Scientist: The target is a bacterial YCII-related domain-containing protein: MKRFLATYMGSPNSSKKAEWDKLPEEQRKSLEKAGMEAWQKWGQEHHKAIVDMGAPIGKTKLANKDGISNSHNMITAFTVVEAESHEAAAKMFVNHPHFTIFPGESVEIMECLPMPTQK

The starting minibinder is: SLEDKISKIVVDVMEEIMDDGDYDSYDELYNDAARRIRKKVRKFVDDDDEEAEELLKRYTSSLFWFLLLFATMFNGDDDDDDDDLLRFLRRR

Predicted starting complex, target first:
Amino acid sequence: MKRFLATYMGSPNSSKKAEWDKLPEEQRKSLEKAGMEAWQKWGQEHHKAIVDMGAPIGKTKLANKDGISNSHNMITAFTVVEAESHEAAAKMFVNHPHFTIFPGESVEIMECLPMPTQK
Amino acid sequence: SLEDKISKIVVDVMEEIMDDGDYDSYDELYNDAARRIRKKVRKFVDDDDEEAEELLKRYTSSLFWFLLLFATMFNGDDDDDDDDLLRFLRRR
Repeated sequence: MKRFLATYMGSPNSSKKAEWDKLPEEQRKSLEKAGMEAWQKWGQEHHKAIVDMGAPIGKTKLANKDGISNSHNMITAFTVVEAESHEAAAKMFVNHPHFTIFPGESVEIMECLPMPTQK
Repeated sequence: SLEDKISKIVVDVMEEIMDDGDYDSYDELYNDAARRIRKKVRKFVDDDDEEAEELLKRYTSSLFWFLLLFATMFNGDDDDDDDDLLRFLRRR
């Protein structure tokens, strides 16, 4: 089994978010409920493969040659999964509610490369 | 199943909190959410059910996960550190 970092990508400035913000309140609340239900079902379906449920991601600080500043990136949350291959890990996220119900953009899946252990 | 019932209860409690939640701290929010979930679950199980307790802990944490996600994903560019979720709930 290999380990993969999955990042839930999204932006408050995207066109999907703008369209979401224009929805009538009742429709938006209905989609929020459906999305949470679908995401919980996804978590139940893949429970054994989820190594770390992860967390939503807060504000970004940038550290570079000029010191510390505020910044932005598109990562809204992460999880860590295990699978036999990169393709198998990516298939877990096909039709994920993050981008099919909620106004998220995509999920990016990257192998956590194995690190040698100390003897 | 018991897990399906608890999962649905957690969604219902999330809606309640998003409709009328006004909290001064994350601890207050968490304790109130846990209280609401336990009250609804007690209609189906006894207090000493170990499976129910494990599910309650897991799904209460998932509720907090989703509330934080909503606060960050849907309200975008607020610059405050620790109370973005609390402010998000008040503004709804």

Colleague: All the structures and binding changes here are a computational model's predictions, not observations.

Scientist: The first mutant changes the binder's glutamate 3 to aspartate, aspartate 4 to glutamate, phenylalanine 66 to tyrosine and aspartate 84 to glutamate. On the target, Glu3 packs against Gln44, Asp4 grazes it, Phe66 rests on Met36 and Trp39, and Asp84 pairs with Lys59. What happens?

Colleague: It ranks lower, so the starting design remains our template. Asp3 hydrogen-bonds to Gln44, but Tyr66 loses Met36 and Glu84 loses the salt bridge. Either loss could matter.

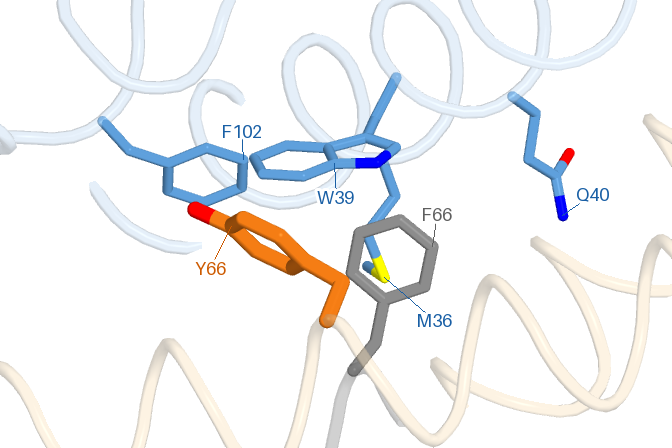
Phenylalanine 66 to tyrosine near target Met36 and Trp39, with the old side chain gray, the new orange and target residues blue. Throughout, dashed lines are the polar contacts of just the one model drawn; the discussion ignores those that don't recur across predictions.

Scientist: What about glutamate 3 to glutamine, glutamate 15 to lysine, leucine 69 to phenylalanine and aspartate 80 to glutamate? Glu3 meets the target's Gln44, Glu15 its Lys33, and Leu69 its Trp39, Pro56 and Thr76, while Asp80 brushes Lys59.

Colleague: That falls far behind in the prediction, with no reliable placement of the binder. Lys15 might repel Lys33, or Phe69 might be too bulky.

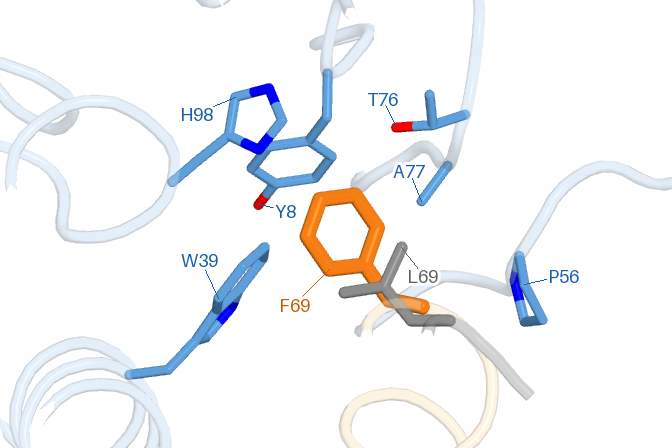
Leucine 69 to phenylalanine, with target Trp39, Pro56 and Thr76.

Scientist: And aspartate 19 to serine with phenylalanine 66 to asparagine? Asp19 forms a salt bridge with target Lys29, and Phe66 covers Met36 and Trp39.

Colleague: It is less likely to bind, by the model. Ser19 hardly reaches Lys29, and Asn66 keeps only Met36. Losing a charge pair and aromatic packing probably explains it.

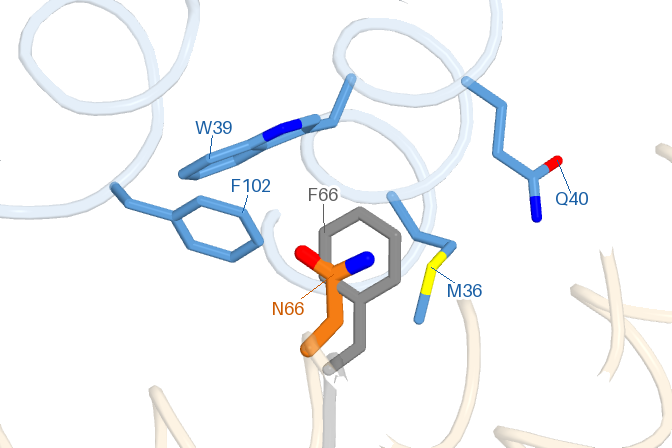
Phenylalanine 66 to asparagine beside target Met36 and Trp39.

Scientist: Take methionine 73 to aspartate and arginine 92 to tryptophan. Met73 skims the target's Pro12, Lys17 and His98, and Arg92 pairs with its Glu32.

Colleague: They are predicted to destabilize the complex greatly. The binder sits differently, with Trp92 on Lys17, His98 and Gly104, and Asp73 without a steady partner. The lost salt bridge or the new acid may disfavor the original arrangement.

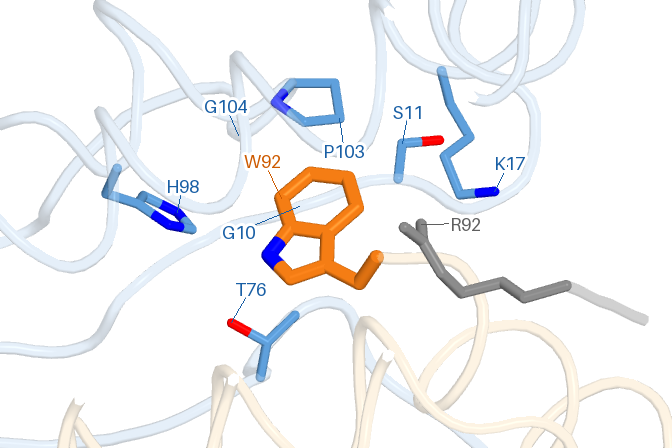
Arginine 92 to tryptophan near target Lys17, His98 and Gly104, with the old binder overlaid on the new pose.

Scientist: How about tyrosine 59 to histidine, aspartate 77 to tyrosine, aspartate 84 to glutamine and arginine 92 to tyrosine? Tyr59 lies on target Gln40 and hydrogen-bonds to Gln44. Asp77 is free, while Asp84 and Arg92 pair with Lys59 and Glu32.

Colleague: The mutant ranks much lower. His59 and Gln84 lose hold of the target, while Tyr77 finds Pro12 and Tyr92 finds Lys29. That packing apparently cannot replace the lost polar interactions.

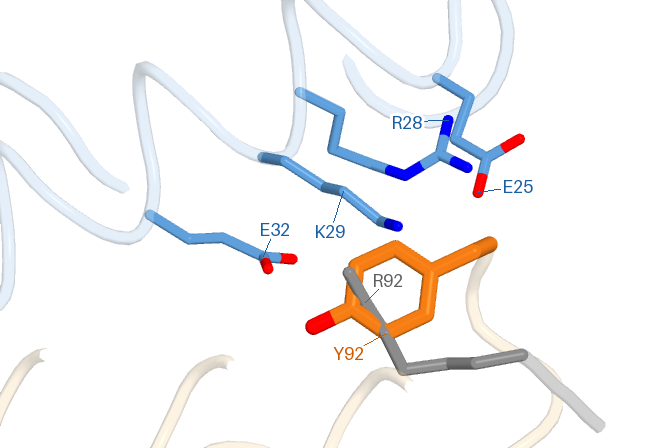
Arginine 92 to tyrosine near target Lys29 and Glu32, with the old binder overlaid on the new pose.

Scientist: What does glutamate 15 to methionine do alone? Glu15, in the binder's first helix, leans on target Lys33.

Colleague: It comes out ahead in the prediction and becomes the template. Met15 spreads across Lys29, Glu32 and Lys33. These charged residues have nonpolar stems, which a flexible hydrophobic side chain likely covers well.

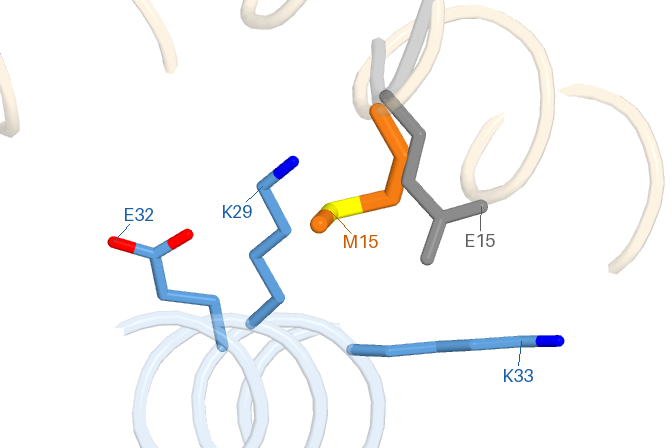
Glutamate 15 to methionine, with target Lys29, Glu32 and Lys33.

Scientist: Now glutamate 3 to arginine, methionine 14 to asparagine, methionine 15 to phenylalanine and phenylalanine 70 to aspartate. On the target, Glu3 touches Gln44, Met14 touches Met36, Met15 covers those stems, and Phe70 meets Met36 and Phe102.

Colleague: Binding is far less likely, by the model, which finds no dependable pose. Asn14 and Asp70 plausibly strip the hydrophobic cover from Met36, though neither is tested alone.

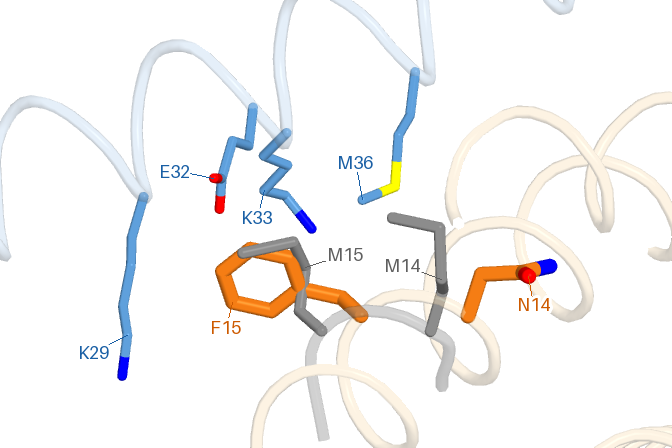
Methionine 15 to phenylalanine and methionine 14 to asparagine, near target Lys29, Lys33 and Met36.

Scientist: And phenylalanine 74 to glycine with aspartate 79 to leucine? Phe74 sits against the target's Lys17, Trp20 and Pro103, and Asp79 grazes its Lys59.

Colleague: The ranking is about level, and the template stays. Gly74 loses those contacts, but Leu79 packs against Lys59 and hydrogen-bonds to it through the backbone. The effects may cancel, or both may be small.

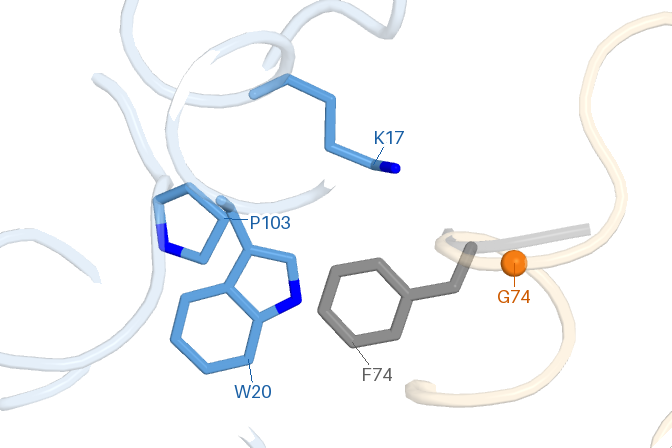
Phenylalanine 74 to glycine, with target Lys17, Trp20 and Pro103.

Scientist: Consider glutamate 3 to aspartate, valine 10 to asparagine, phenylalanine 66 to isoleucine and threonine 72 to tyrosine. Glu3 contacts target Gln44 and Phe66 contacts Trp39. Val10 brushes Gln40, and Thr72 brushes Pro56 and Ile57.

Colleague: This comes out behind in the prediction. Asp3 and Asn10 hydrogen-bond to Gln44 and Gln40, but Ile66 and Tyr72 have no lasting contact. The lost aromatic packing may outweigh the new bonds.

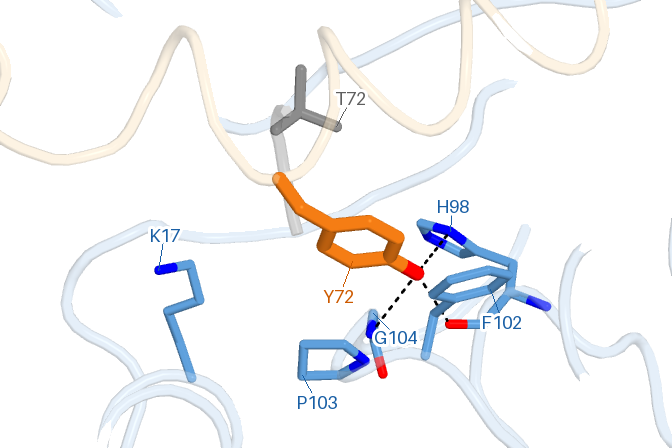
Threonine 72 to tyrosine near target His98 and Phe102, with the old binder overlaid on the new pose.

Scientist: What of serine 62 to methionine, leucine 63 to glycine, threonine 72 to valine and aspartate 77 to lysine? Ser62 just reaches the target's Gln40 and Met53, and Thr72 its Pro56 and Ile57. Leu63 and Asp77 have no regular target partner.

Colleague: The set is predicted to stabilize the complex, and all of it enters the template. Met62 and the binder's Phe66 now pack against Gln40, and Val72 against Thr76. Gly63 stays clear and Lys77 grazes Asn13. Added nonpolar contact is a plausible cause, but no single substitution can take the credit.

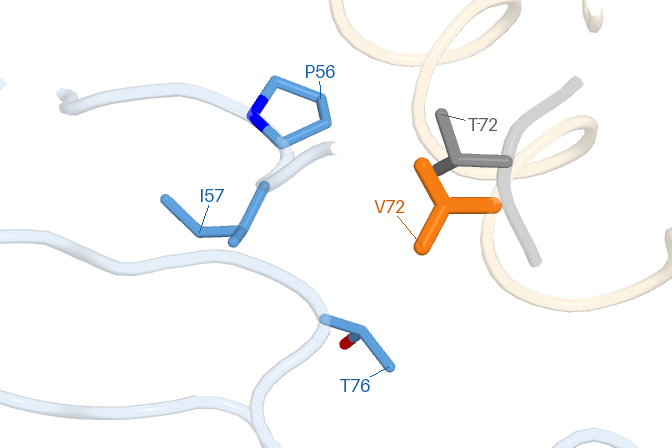
Threonine 72 to valine, with target Pro56, Ile57 and Thr76.

Scientist: Leucine 69 to serine? Leu69, in the binder's third helix, nestles among target Trp39, Pro56 and Thr76.

Colleague: It ranks lower. Ser69 retains only Pro56, so a small polar side chain probably leaves this largely hydrophobic site underfilled.

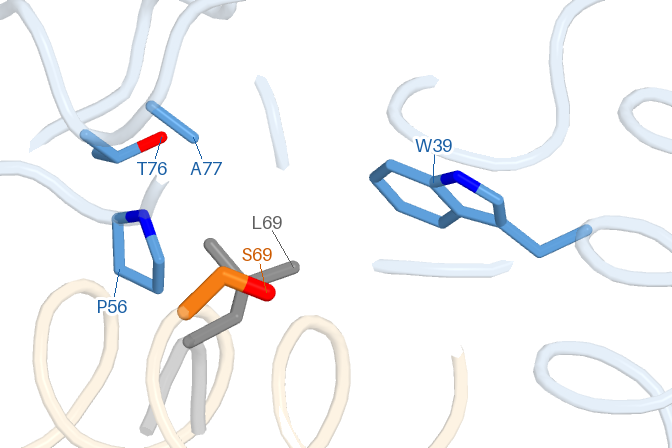
Leucine 69 to serine among target Trp39, Pro56 and Thr76.

Scientist: Then valine 11 to aspartate with phenylalanine 70 to leucine? Val11 rests on the target's Lys33, Met36 and Glu37, and Phe70 spans its Met36 and Phe102.

Colleague: The model makes this much less likely to bind. Asp11 keeps Met36 and hydrogen-bonds to Gln40 but loses Lys33 and Glu37, and Leu70 keeps only Phe102. An acid near Glu37 and thinner cover on Met36 could both hurt.

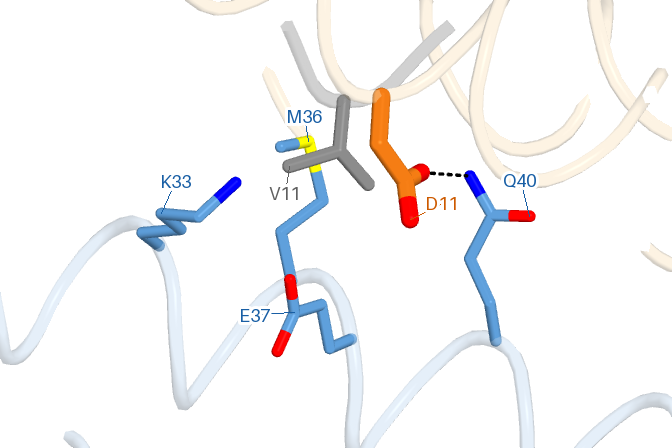
Valine 11 to aspartate near target Lys33, Met36, Glu37 and Gln40.

Scientist: What about just glutamate 3 to serine, where the binder lies against target Gln44?

Colleague: The prediction puts it behind. Ser3 scarcely reaches Gln44, which suggests that length matters here.

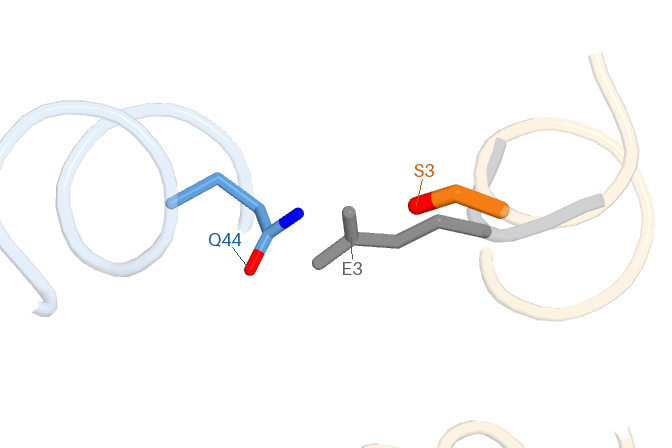
Glutamate 3 to serine beside target Gln44.

Scientist: Take methionine 62 to asparagine, phenylalanine 66 to threonine, leucine 68 to valine and methionine 73 to leucine. On the target, Met62 touches Gln40; Phe66 touches Met36, Trp39 and Gln40; Leu68 touches Pro56; and Met73 touches Thr76, His98 and Pro103.

Colleague: Together they are predicted to destabilize the complex. Val68 keeps Pro56, but Asn62 and Leu73 make only glancing contacts, and Thr66 trades Trp39 and Gln40 for Phe102. Reduced packing around Trp39 and Gln40 may be responsible.

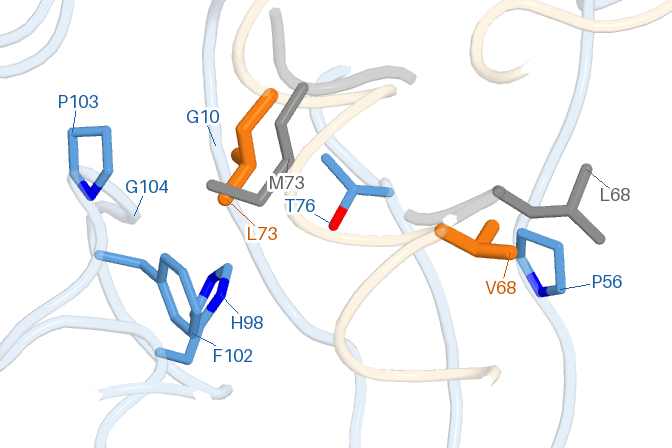
Methionine 73 to leucine and leucine 68 to valine, with target Pro56, Thr76 and His98.

Scientist: And tryptophan 65 to phenylalanine with methionine 73 to leucine? Trp65 lies against the target's Trp39, Gly54, Ala55, Pro56 and Ala77, and hydrogen-bonds to the Gly54 backbone. Met73 again meets Thr76, His98 and Pro103.

Colleague: This ranks higher and becomes the template. Phe65 keeps the same packing partners without the hydrogen bond, Leu73 touches the target only lightly, and the binder's Leu69 gains Phe102. The smaller ring may fit better, but the contacts don't settle which substitution helps.

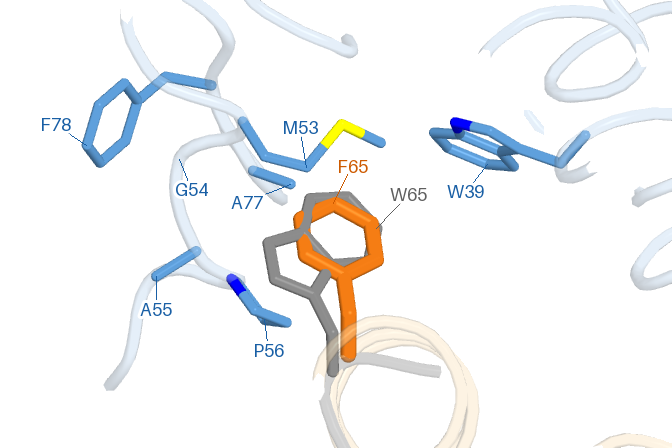
Tryptophan 65 to phenylalanine among target Trp39, Gly54, Ala55, Pro56 and Ala77.

Scientist: What about leucine 29 to phenylalanine? Leu29 is in the binder's second helix and has no steady contact with the target.

Colleague: It comes out far behind in the prediction. Phe29 is also off the interface, yet the binder's Asp12 loses its salt bridge to target Lys33, and Phe66 shifts from Gln40 to Phe102. The ring may disturb the binder's own helix packing, but the contacts don't explain so large a drop.

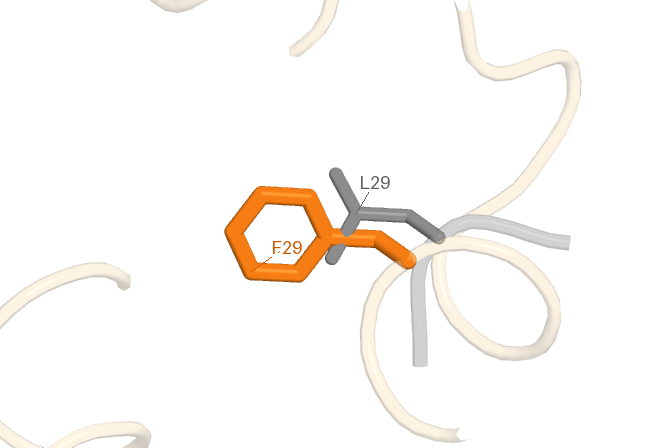
Leucine 29 to phenylalanine, with no target residue close enough to be drawn.

Scientist: Which design is best overall?

Colleague: The template carrying Met15, Met62, Gly63, Phe65, Val72, Leu73 and Lys77. It ranks far above the start, with a confidently predicted interface: SLEDKISKIVVDVMMEIMDDGDYDSYDELYNDAARRIRKKVRKFVDDDDEEAEELLKRYTSMGFFFLLLFAVLFNGKDDDDDDDLLRFLRRR

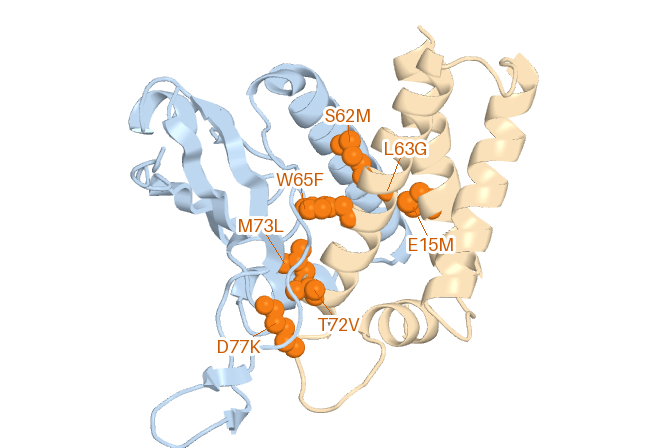
The final complex, with the target pale blue, the binder pale orange and side chains that differ from the start as orange spheres.

Scientist: So what does this target want from a binder?

Colleague: The predictions favor a hydrophobic face on the binder's third helix. Phe65 and Leu69 cover the target's Trp39 and Pro56, Phe66 and Phe70 extend across Met36 to Phe102, and Met62 and Val72 meet Gln40 and Thr76. On the first helix, they favor nonpolar residues at 11, 14 and 15, against Met36 and the neighboring lysine stems.

Around the edge, the favored design keeps a long side chain at 3 and tyrosine at 59 for target Gln44, acids at 12 and 19 for Lys33 and Lys29, and arginine at 92 for Glu32.

The predictions argue against serine at 3 or 69 and phenylalanine at 29, each tested alone. Combined substitutions also suggest avoiding any replacement of Phe66, broken salt bridges, and acids at 11 or 70, where the binder meets the target's hydrophobic patch.